The target, a UBP-type domain-containing protein from unclassified Chloroflexota, had the sequence: MTPLCEHFETGVEVGPPLDVCPTCVEIGSRWHHLRQCLNCGLTQCCDNSPNRHMSAHNRATGHPMMRTAQPGEDWRWCYPDELFFVPGPDGYEVVED

The starting design, an 80-residue minibinder, had the sequence: MKELEKILEYFRNNGASKEEIFSVFSEYIDKAEDLEDAEVVWKNLRPQAQDPGPSPKVNVELRRRIKAKIRKYKKLEANQ

Co-folded model of the target and the binder:
């Protein structure tokens, strides 16, 4: 069994994400997909967006945990360990290499 | 391999589906024939790991494929 990483446990209840990237809105830019920080709740754009604001948020704050904010998707990501987590029968589990 | 980086820049600036992004990475993983090419693919895939295609399973498979090529080519160079 692959254990969950230590960073996974730092996530908190953050509530629902926004349907925009607020940093993109401030600068008049656009995004493709949205992510949500699980450590502070901030919604920011994905790495396939022009600005990559969620990864910038990770670099600026050190907040390790994020999840998809796209409807119909359910996965989490740890930046330091570079791991995906998906729902399994007993909660989230690491997606194996 | 410089063409890969131009395609990905175009996608970031103009938008692309998850399927389009996956197809480009899958193609360039297959095309990588030495360590230099494989490292270019990895350099571009690694920062996009949190959104590289239709699902986390697809992303992990892409990462596994390119890392396997890197290990293979590093071993081949070490035997020189």
């Amino acid at each position: 069994m692959t254990p969950l990483c230590e960073h996974f446990e730092t996530g908190v209840e953050v509530g629902p994400p926004l349907d925009v990237c607020p940093t993109c809105v401030e600068i008049g830019s656009r995004w493709h997909h949205l992510r949500q920080c699980l450590n502070c709740g901030l919604t920011q754009c994905c790495d396939n967006s022009p600005n990559r604001h969620m990864s910038a948020h990770n670099r600026a704050t050190g907040h390790p945990m994020m999840r998809t904010a796209q409807p119909g998707e359910d996965w989490r990501w740890c930046y330091p360990d570079e791991l995906f987590f998906v729902p399994g029968p007993d909660g989230y589990e690491v997606v194996e290499d | 391999m410089k063409e890969l980086e131009k395609i990905l820049e175009y996608f970031r600036n103009n938008g692309a589906s998850k399927e389009e992004i996956f197809s480009v990475f899958s193609e360039y993983i297959d095309k990588a024939e030495d360590l230099e090419d494989a490292e270019v693919v990895w350099k571009n895939l690694r920062p996009q790991a949190q959104d590289p295609g239709p699902s986390p399973k697809v992303n992990v498979e892409l990462r596994r494929r390119i890392k396997a090529k890197i290990r293979k080519y590093k071993k081949l160079e070490a035997n020189q």

The site on the target included a polar stretch, made up of loop residues Arg30, His32, Asp47, Asn48 and Arg52 and the strand residue Arg35. Strands also presented a hydrophobic surface of Met66, Trp75, Trp77, Phe84 and Val86, while Glu73, Glu82 and Asp97 supplied negative charge. All structures and binding outcomes described here came from computation, and none was measured experimentally.

The first variant combined Asn13Glu, in helix 1 of the binder, with Gln48Met, in the loop after helix 3, and the modelled interaction became stronger. Position 13 kept its backbone hydrogen bond to target Arg30. Gln48 had only grazed target Asp47, Asn48 and Arg52, whereas the flexible, nonpolar methionine packed against target Asn48. That packing may have helped, although the two mutations were not separated here. Both were carried forward.

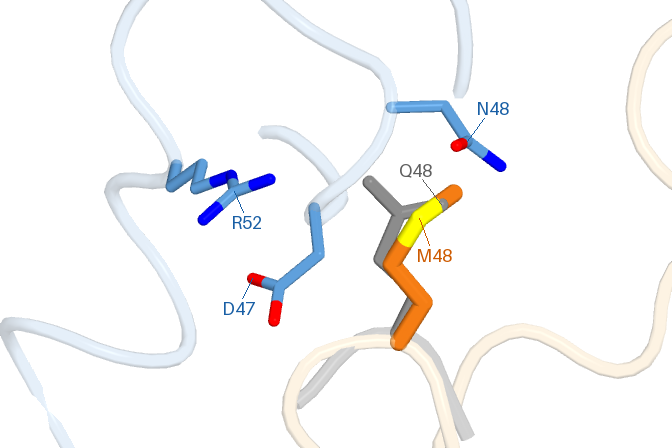
Gln48Met near target Asp47, Asn48 and Arg52, with the old side chain in gray, the new one in orange and target residues in blue. Throughout, dashed lines are the polar contacts of just the one model drawn; the text goes by what most predictions agree on, which may be fewer bonds.

Lys18Asn and Ile21Lys, both in helix 2, made the modelled interaction much weaker. Lys18 had formed a salt bridge with target Glu73, which a neutral asparagine could not supply. Lys21 still packed against target Asn48 and added a hydrogen bond to it, but binder Arg12 lost its contacts with target His32, Asn48 and Ser49. Either loss could have outweighed the new bond.

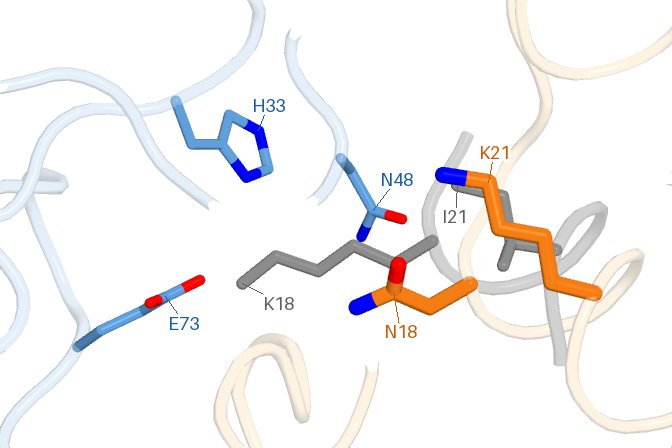
Lys18Asn and Ile21Lys with target His33, Asn48 and Glu73.

With Met48Asn in the binder loop, the predicted interaction weakened. The shorter, polar side chain gave up the packing against target Asn48 and only brushed target Asp47, Ser55 and Tyr79, while binder Arg12 lost its packing with target Ser49. This suggested that methionine's reach and nonpolar surface were useful, and it was retained.

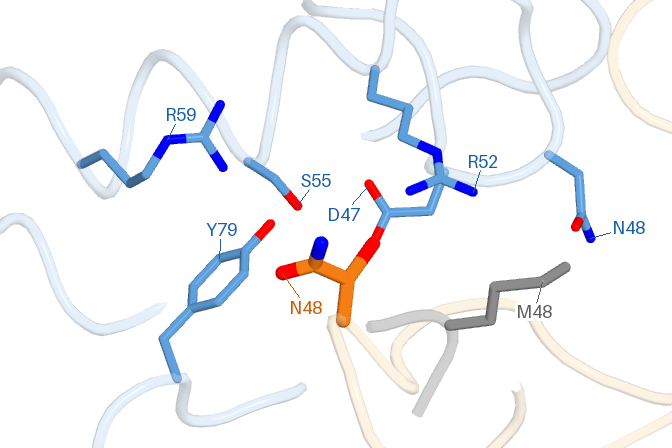
Met48Asn among target Asp47, Asn48, Ser55 and Tyr79.

Arg12Ile, in helix 1, also weakened the modelled interaction. Arginine had made a backbone hydrogen bond to target His32 and lain against target Asn48 and Ser49, but isoleucine scarcely reached Asn48. Packing by binder Ile21 and Ala49 disappeared too. The mutation removed a positive charge close to target Arg52, yet the long side chain's contacts apparently mattered more than any repulsion.

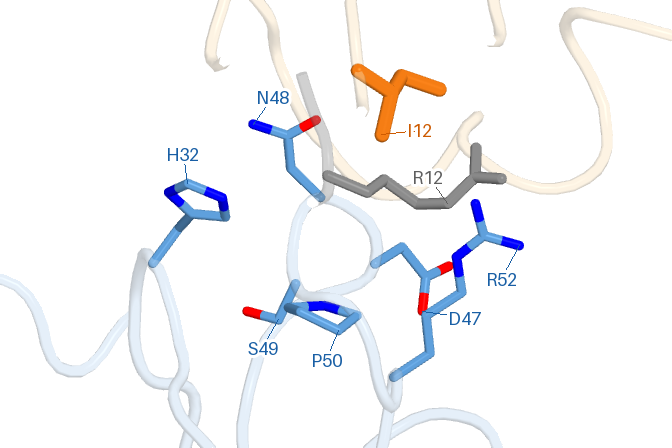
Arg12Ile with target His32, Asn48, Ser49 and Arg52.

Pairing Arg12Trp with Arg46Lys, in helix 3, gave a much weaker predicted interaction. The binder could not be placed reliably, so its new contacts were unknown. A bulky indole may have fitted poorly where Arg12 lay, or lysine may have failed to reproduce the salt bridge from Arg46 to target Glu82.

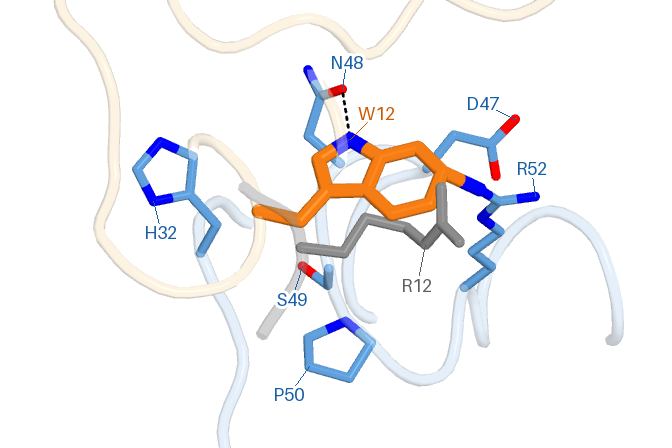
Arg12Trp with target His32, Asn48, Ser49 and Arg52.

Pro47Glu, at the end of helix 3, made the modelled interaction much stronger. Both proline and glutamate had only marginal contact with target Asp47 and Arg52, so direct contacts did not explain the gain. Releasing proline's backbone constraint may have let the following loop settle better, and the negative charge may have suited target Arg52. This variant became the best design so far.

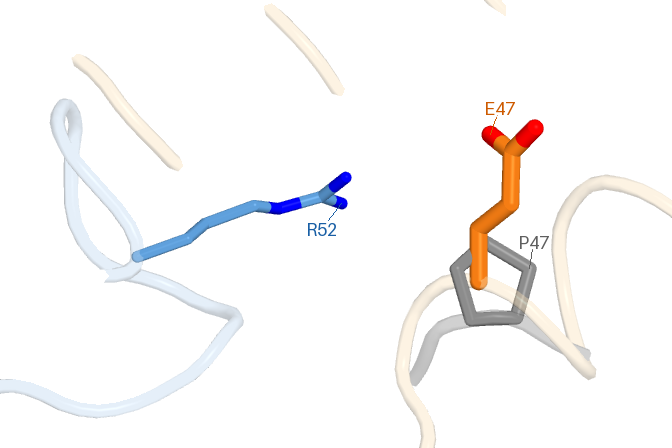
Pro47Glu beside target Arg52.

In helix 4, Pro56Met weakened the predicted interaction greatly. Methionine met the same target residues as proline, namely Trp75, Phe84 and Val86. Elsewhere, however, binder Ala49 and Asp51 lost hydrogen bonds to target Asp47 and Asn48, and binder Asn59 no longer rested on target Phe84. A new salt bridge from binder Lys67 to target Asp97 did not compensate. The compact, rigid proline probably helped to seat the neighbouring loop.

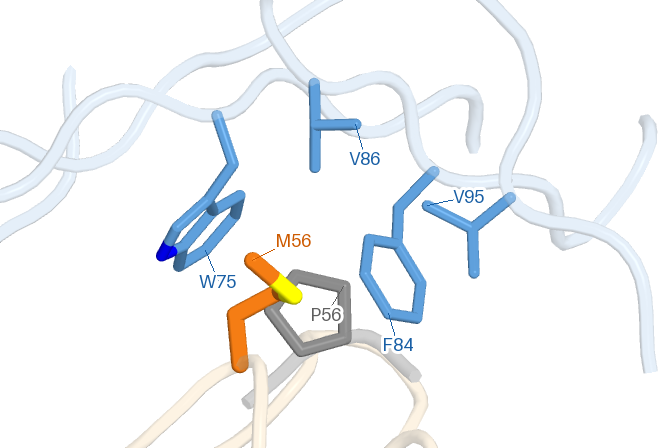
Pro56Met with target Trp75, Phe84, Val86 and Val95.

A much weaker modelled interaction followed Arg12Gly. The backbone hydrogen bond to target His32 was lost, and packing against target Asn48, Ser49 and Arg52 gave way to faint contact with that loop. Binder Ala49 also lost its bond to target Asp47. As with isoleucine, the likely explanation was that a shorter residue could not cover the surface that arginine did.

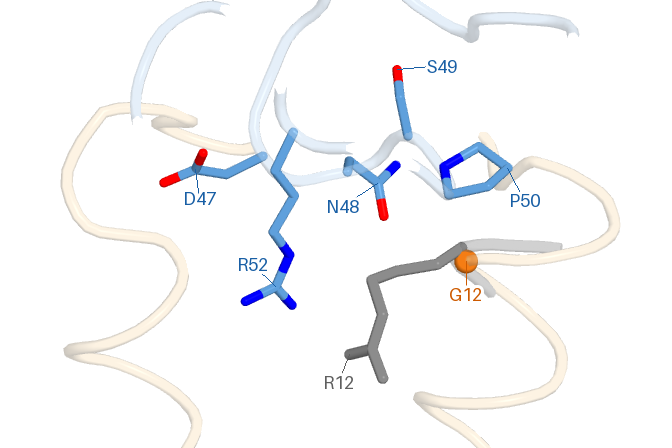
Arg12Gly with target Asn48, Ser49, Pro50 and Arg52.

Phe11Val, in helix 1, left the predicted interaction far weaker. Both residues lay at the fringe of target His32 and Asn48, and the one new contact, between binder Lys18 and target His33, did not account for the result. The larger phenylalanine may have supported the binder's own fold.

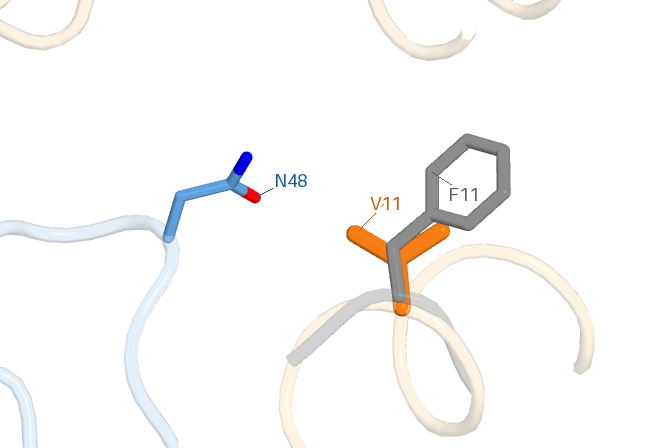
Phe11Val near target Asn48.

When Pro56Phe was introduced, the modelled interaction became much weaker. No dependable binding geometry emerged to compare with proline's fit against target Trp75, Phe84 and Val86. Taken with the methionine variant, this suggested that a larger hydrophobic side chain was no substitute for proline's shape.

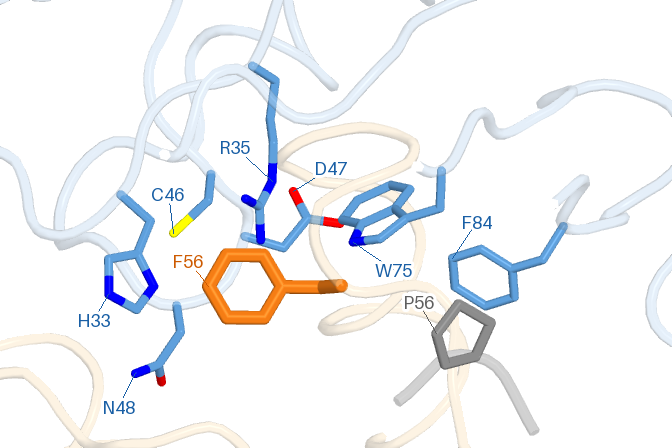
Pro56Phe, laid onto the earlier design's pose, with target residues including Arg35, Trp75 and Phe84.

Ile21Met, in helix 2, sharply weakened the predicted interaction. Isoleucine had packed against target Asn48, but the variant's position on the target was uncertain, leaving no contacts to interpret. The branched isoleucine may have provided a firm fit that the more flexible methionine could not.

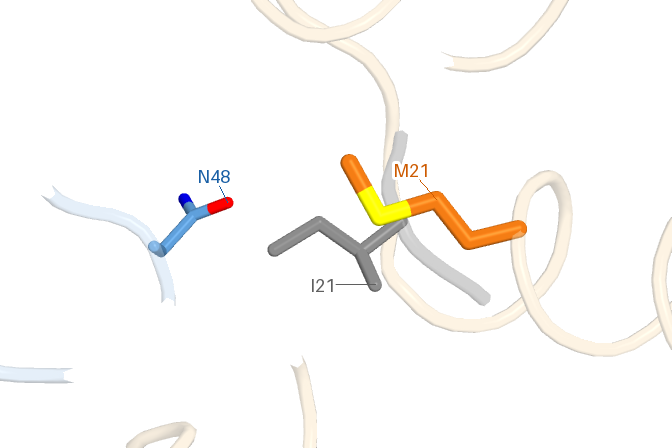
Ile21Met near target Asn48.

The loop mutation Asp51Leu produced a weaker modelled interaction. Aspartate had formed a salt bridge with target Arg35 and a hydrogen bond to the backbone of target Asn48. Leucine packed against that asparagine but could make neither polar contact, which appeared to be a poor exchange.

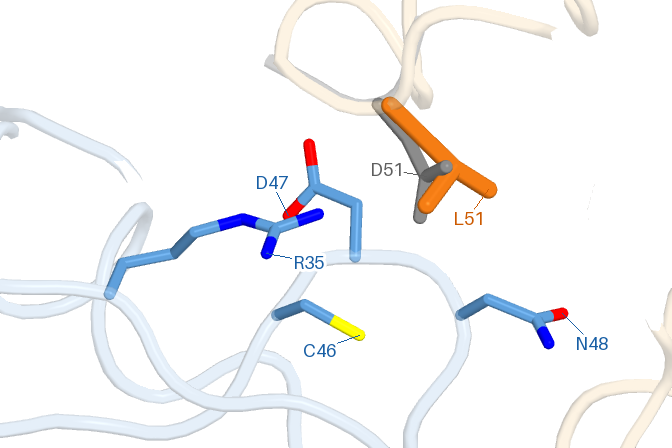
Asp51Leu with target Arg35, Cys46, Asp47 and Asn48.

Together, Glu13Gln and Gly15Tyr made the predicted interaction much weaker. In the best design so far, Glu13 had both a backbone hydrogen bond and a salt bridge with target Arg30, and glutamine kept neither. In the adjoining loop, Tyr15 hydrogen-bonded to target Arg30 and packed along Arg30, Trp31 and His32, but binder positions 12 and 15 both lost their backbone bonds to target His32. Contacts gained elsewhere did not offset what seemed to be a disrupted backbone fit, and neither mutation could be blamed alone.

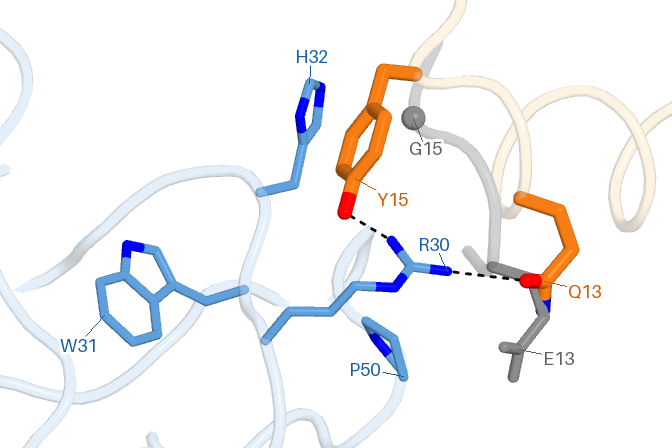
Gly15Tyr and Glu13Gln with target Arg30, Trp31, His32 and Pro50.

The modelled interaction was also far weaker with Gln50Trp. This loop glutamine had hydrogen-bonded to target Arg35 and Asp47 while fitting against target Met66, Trp77 and Tyr79. Tryptophan rested on target Phe84 instead, and binder Ala49 and Asp51 lost contacts as well. A slender amide seemed better suited than a large ring to this partly charged, partly aromatic surface.

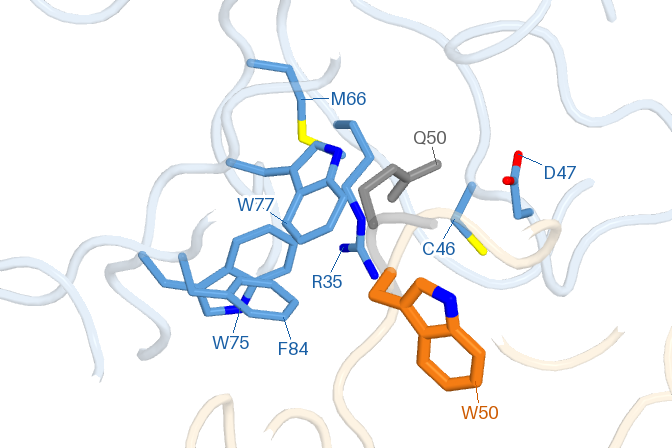
Gln50Trp among target Arg35, Asp47, Met66, Trp77 and Phe84.

Combining Glu47Pro with Arg64Leu, in helix 4, greatly weakened the predicted interaction. Glu47 had lain at the edge of the interface and Arg64 against target Asp97, but the new complex was too uncertain to describe. Restoring proline reversed an earlier gain and probably contributed, while the effect of leucine remained unresolved.

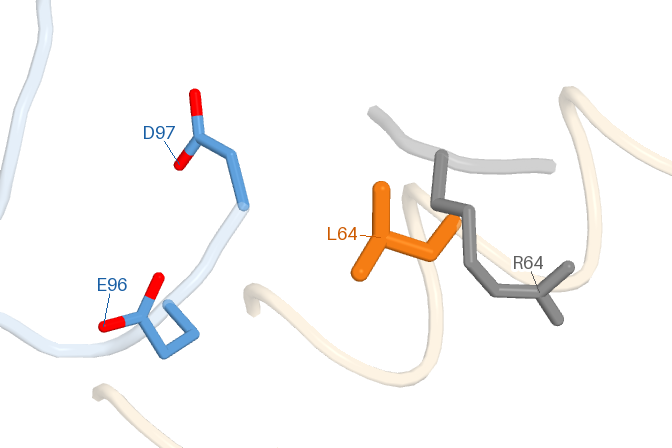
Arg64Leu near target Glu96 and Asp97.

Ala49Gly, in the binder loop, weakened the modelled interaction. Alanine had packed against target Trp77 and made a backbone hydrogen bond to target Asp47, whereas glycine only skimmed both. Binder Gln50 also exchanged its hydrogen bonds for packing against target Trp75 and Phe84. The methyl group may therefore have both filled space and steadied the loop.

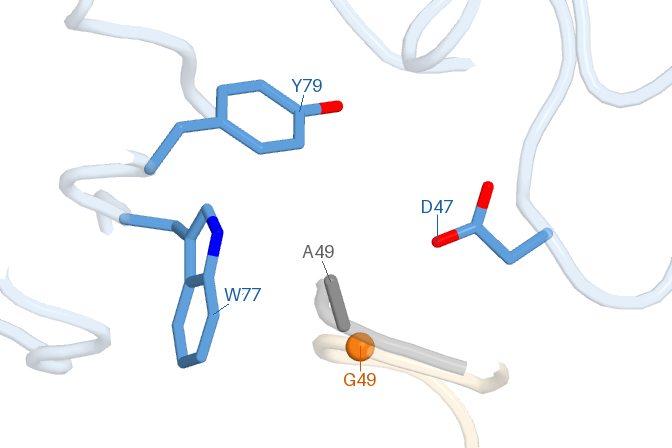
Ala49Gly with target Asp47, Trp77 and Tyr79.

A variant carrying Asp51Thr and Val60Arg had a weaker predicted interaction. In helix 4, Arg60 kept valine's packing against target Val95 and Asp97 and added a salt bridge to the latter, and binder Gln50 gained hydrogen bonds. Threonine, however, lost aspartate's bonds to target Arg35 and Asn48. Given the leucine result, that loss was a plausible cause, although Val60Arg was never examined alone.

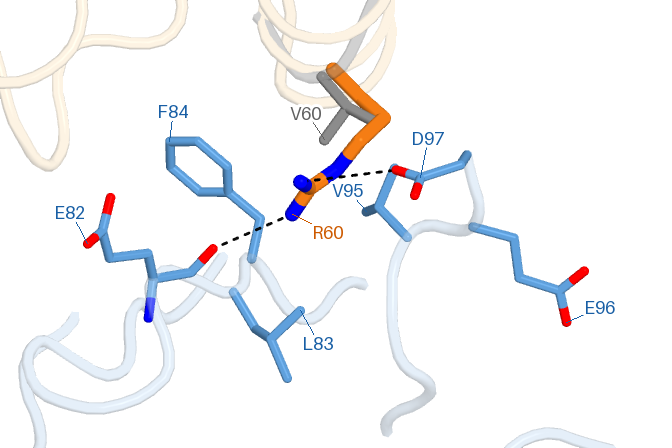
Val60Arg with target Phe84, Val95, Glu96 and Asp97.

Pro56Ser and Lys57Val, neighbours in helix 4, made the modelled interaction much weaker. No trustworthy placement of the binder was obtained. Lys57 had hardly met target Val95, whereas Pro56 had sat on the hydrophobic strands, so losing proline was the likelier, though unproven, cause.

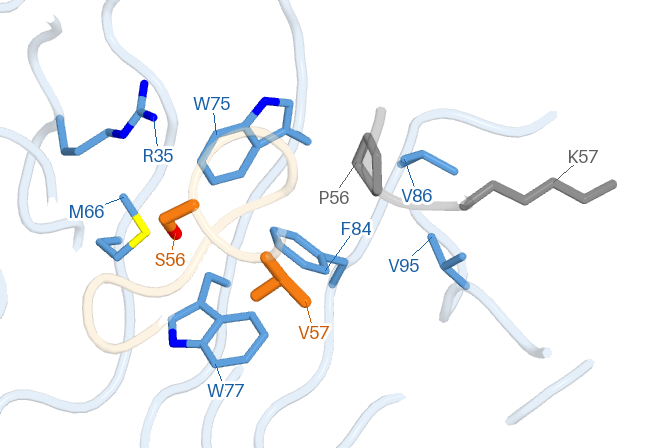
Pro56Ser and Lys57Val, laid onto the earlier design's pose, with target Trp75, Phe84, Val86 and Val95.

The best design overall carried Asn13Glu, Pro47Glu and Gln48Met. Its interface was confidently predicted, and its modelled interaction was much stronger than that of the starting design. Its sequence was: MKELEKILEYFRENGASKEEIFSVFSEYIDKAEDLEDAEVVWKNLREMAQDPGPSPKVNVELRRRIKAKIRKYKKLEANQ

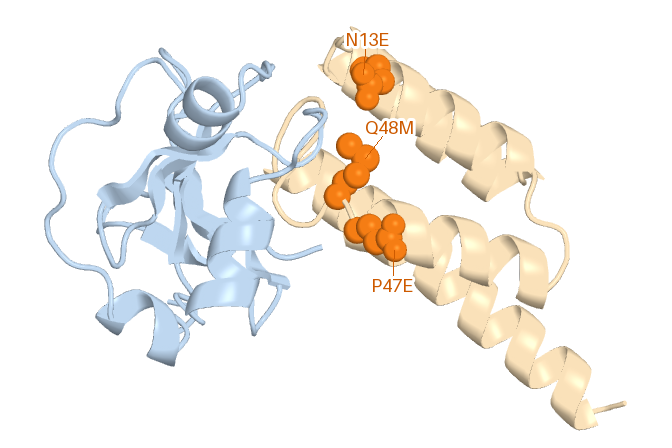
The final complex, with the target in pale blue, the binder in pale orange and side chains that differ from the start as orange spheres.

Against this target, the predictions favored a binder loop with Met48 on target Asn48, Ala49 on target Trp77, an amide at position 50 bonding to target Arg35 and Asp47, and a carboxylate at position 51 pairing with target Arg35. Glutamate was much preferred to proline at binder position 47, despite little direct contact. Along the target's polar loops, the favored binder residues were the long Arg12, the acidic Glu13, the small Gly15 and the branched Ile21, perhaps supported by Phe11. The compact Pro56 suited target Trp75, Phe84 and Val86. The best design also paired binder Lys18 with target Glu73, and binder Arg46 and Arg63 with target Glu82, although these residues were never varied alone. The predictions argued against adding bulk at binder positions 50 and 56, shortening the side chains at 11, 12, 48 and 49, and trading established polar bonds for extra packing.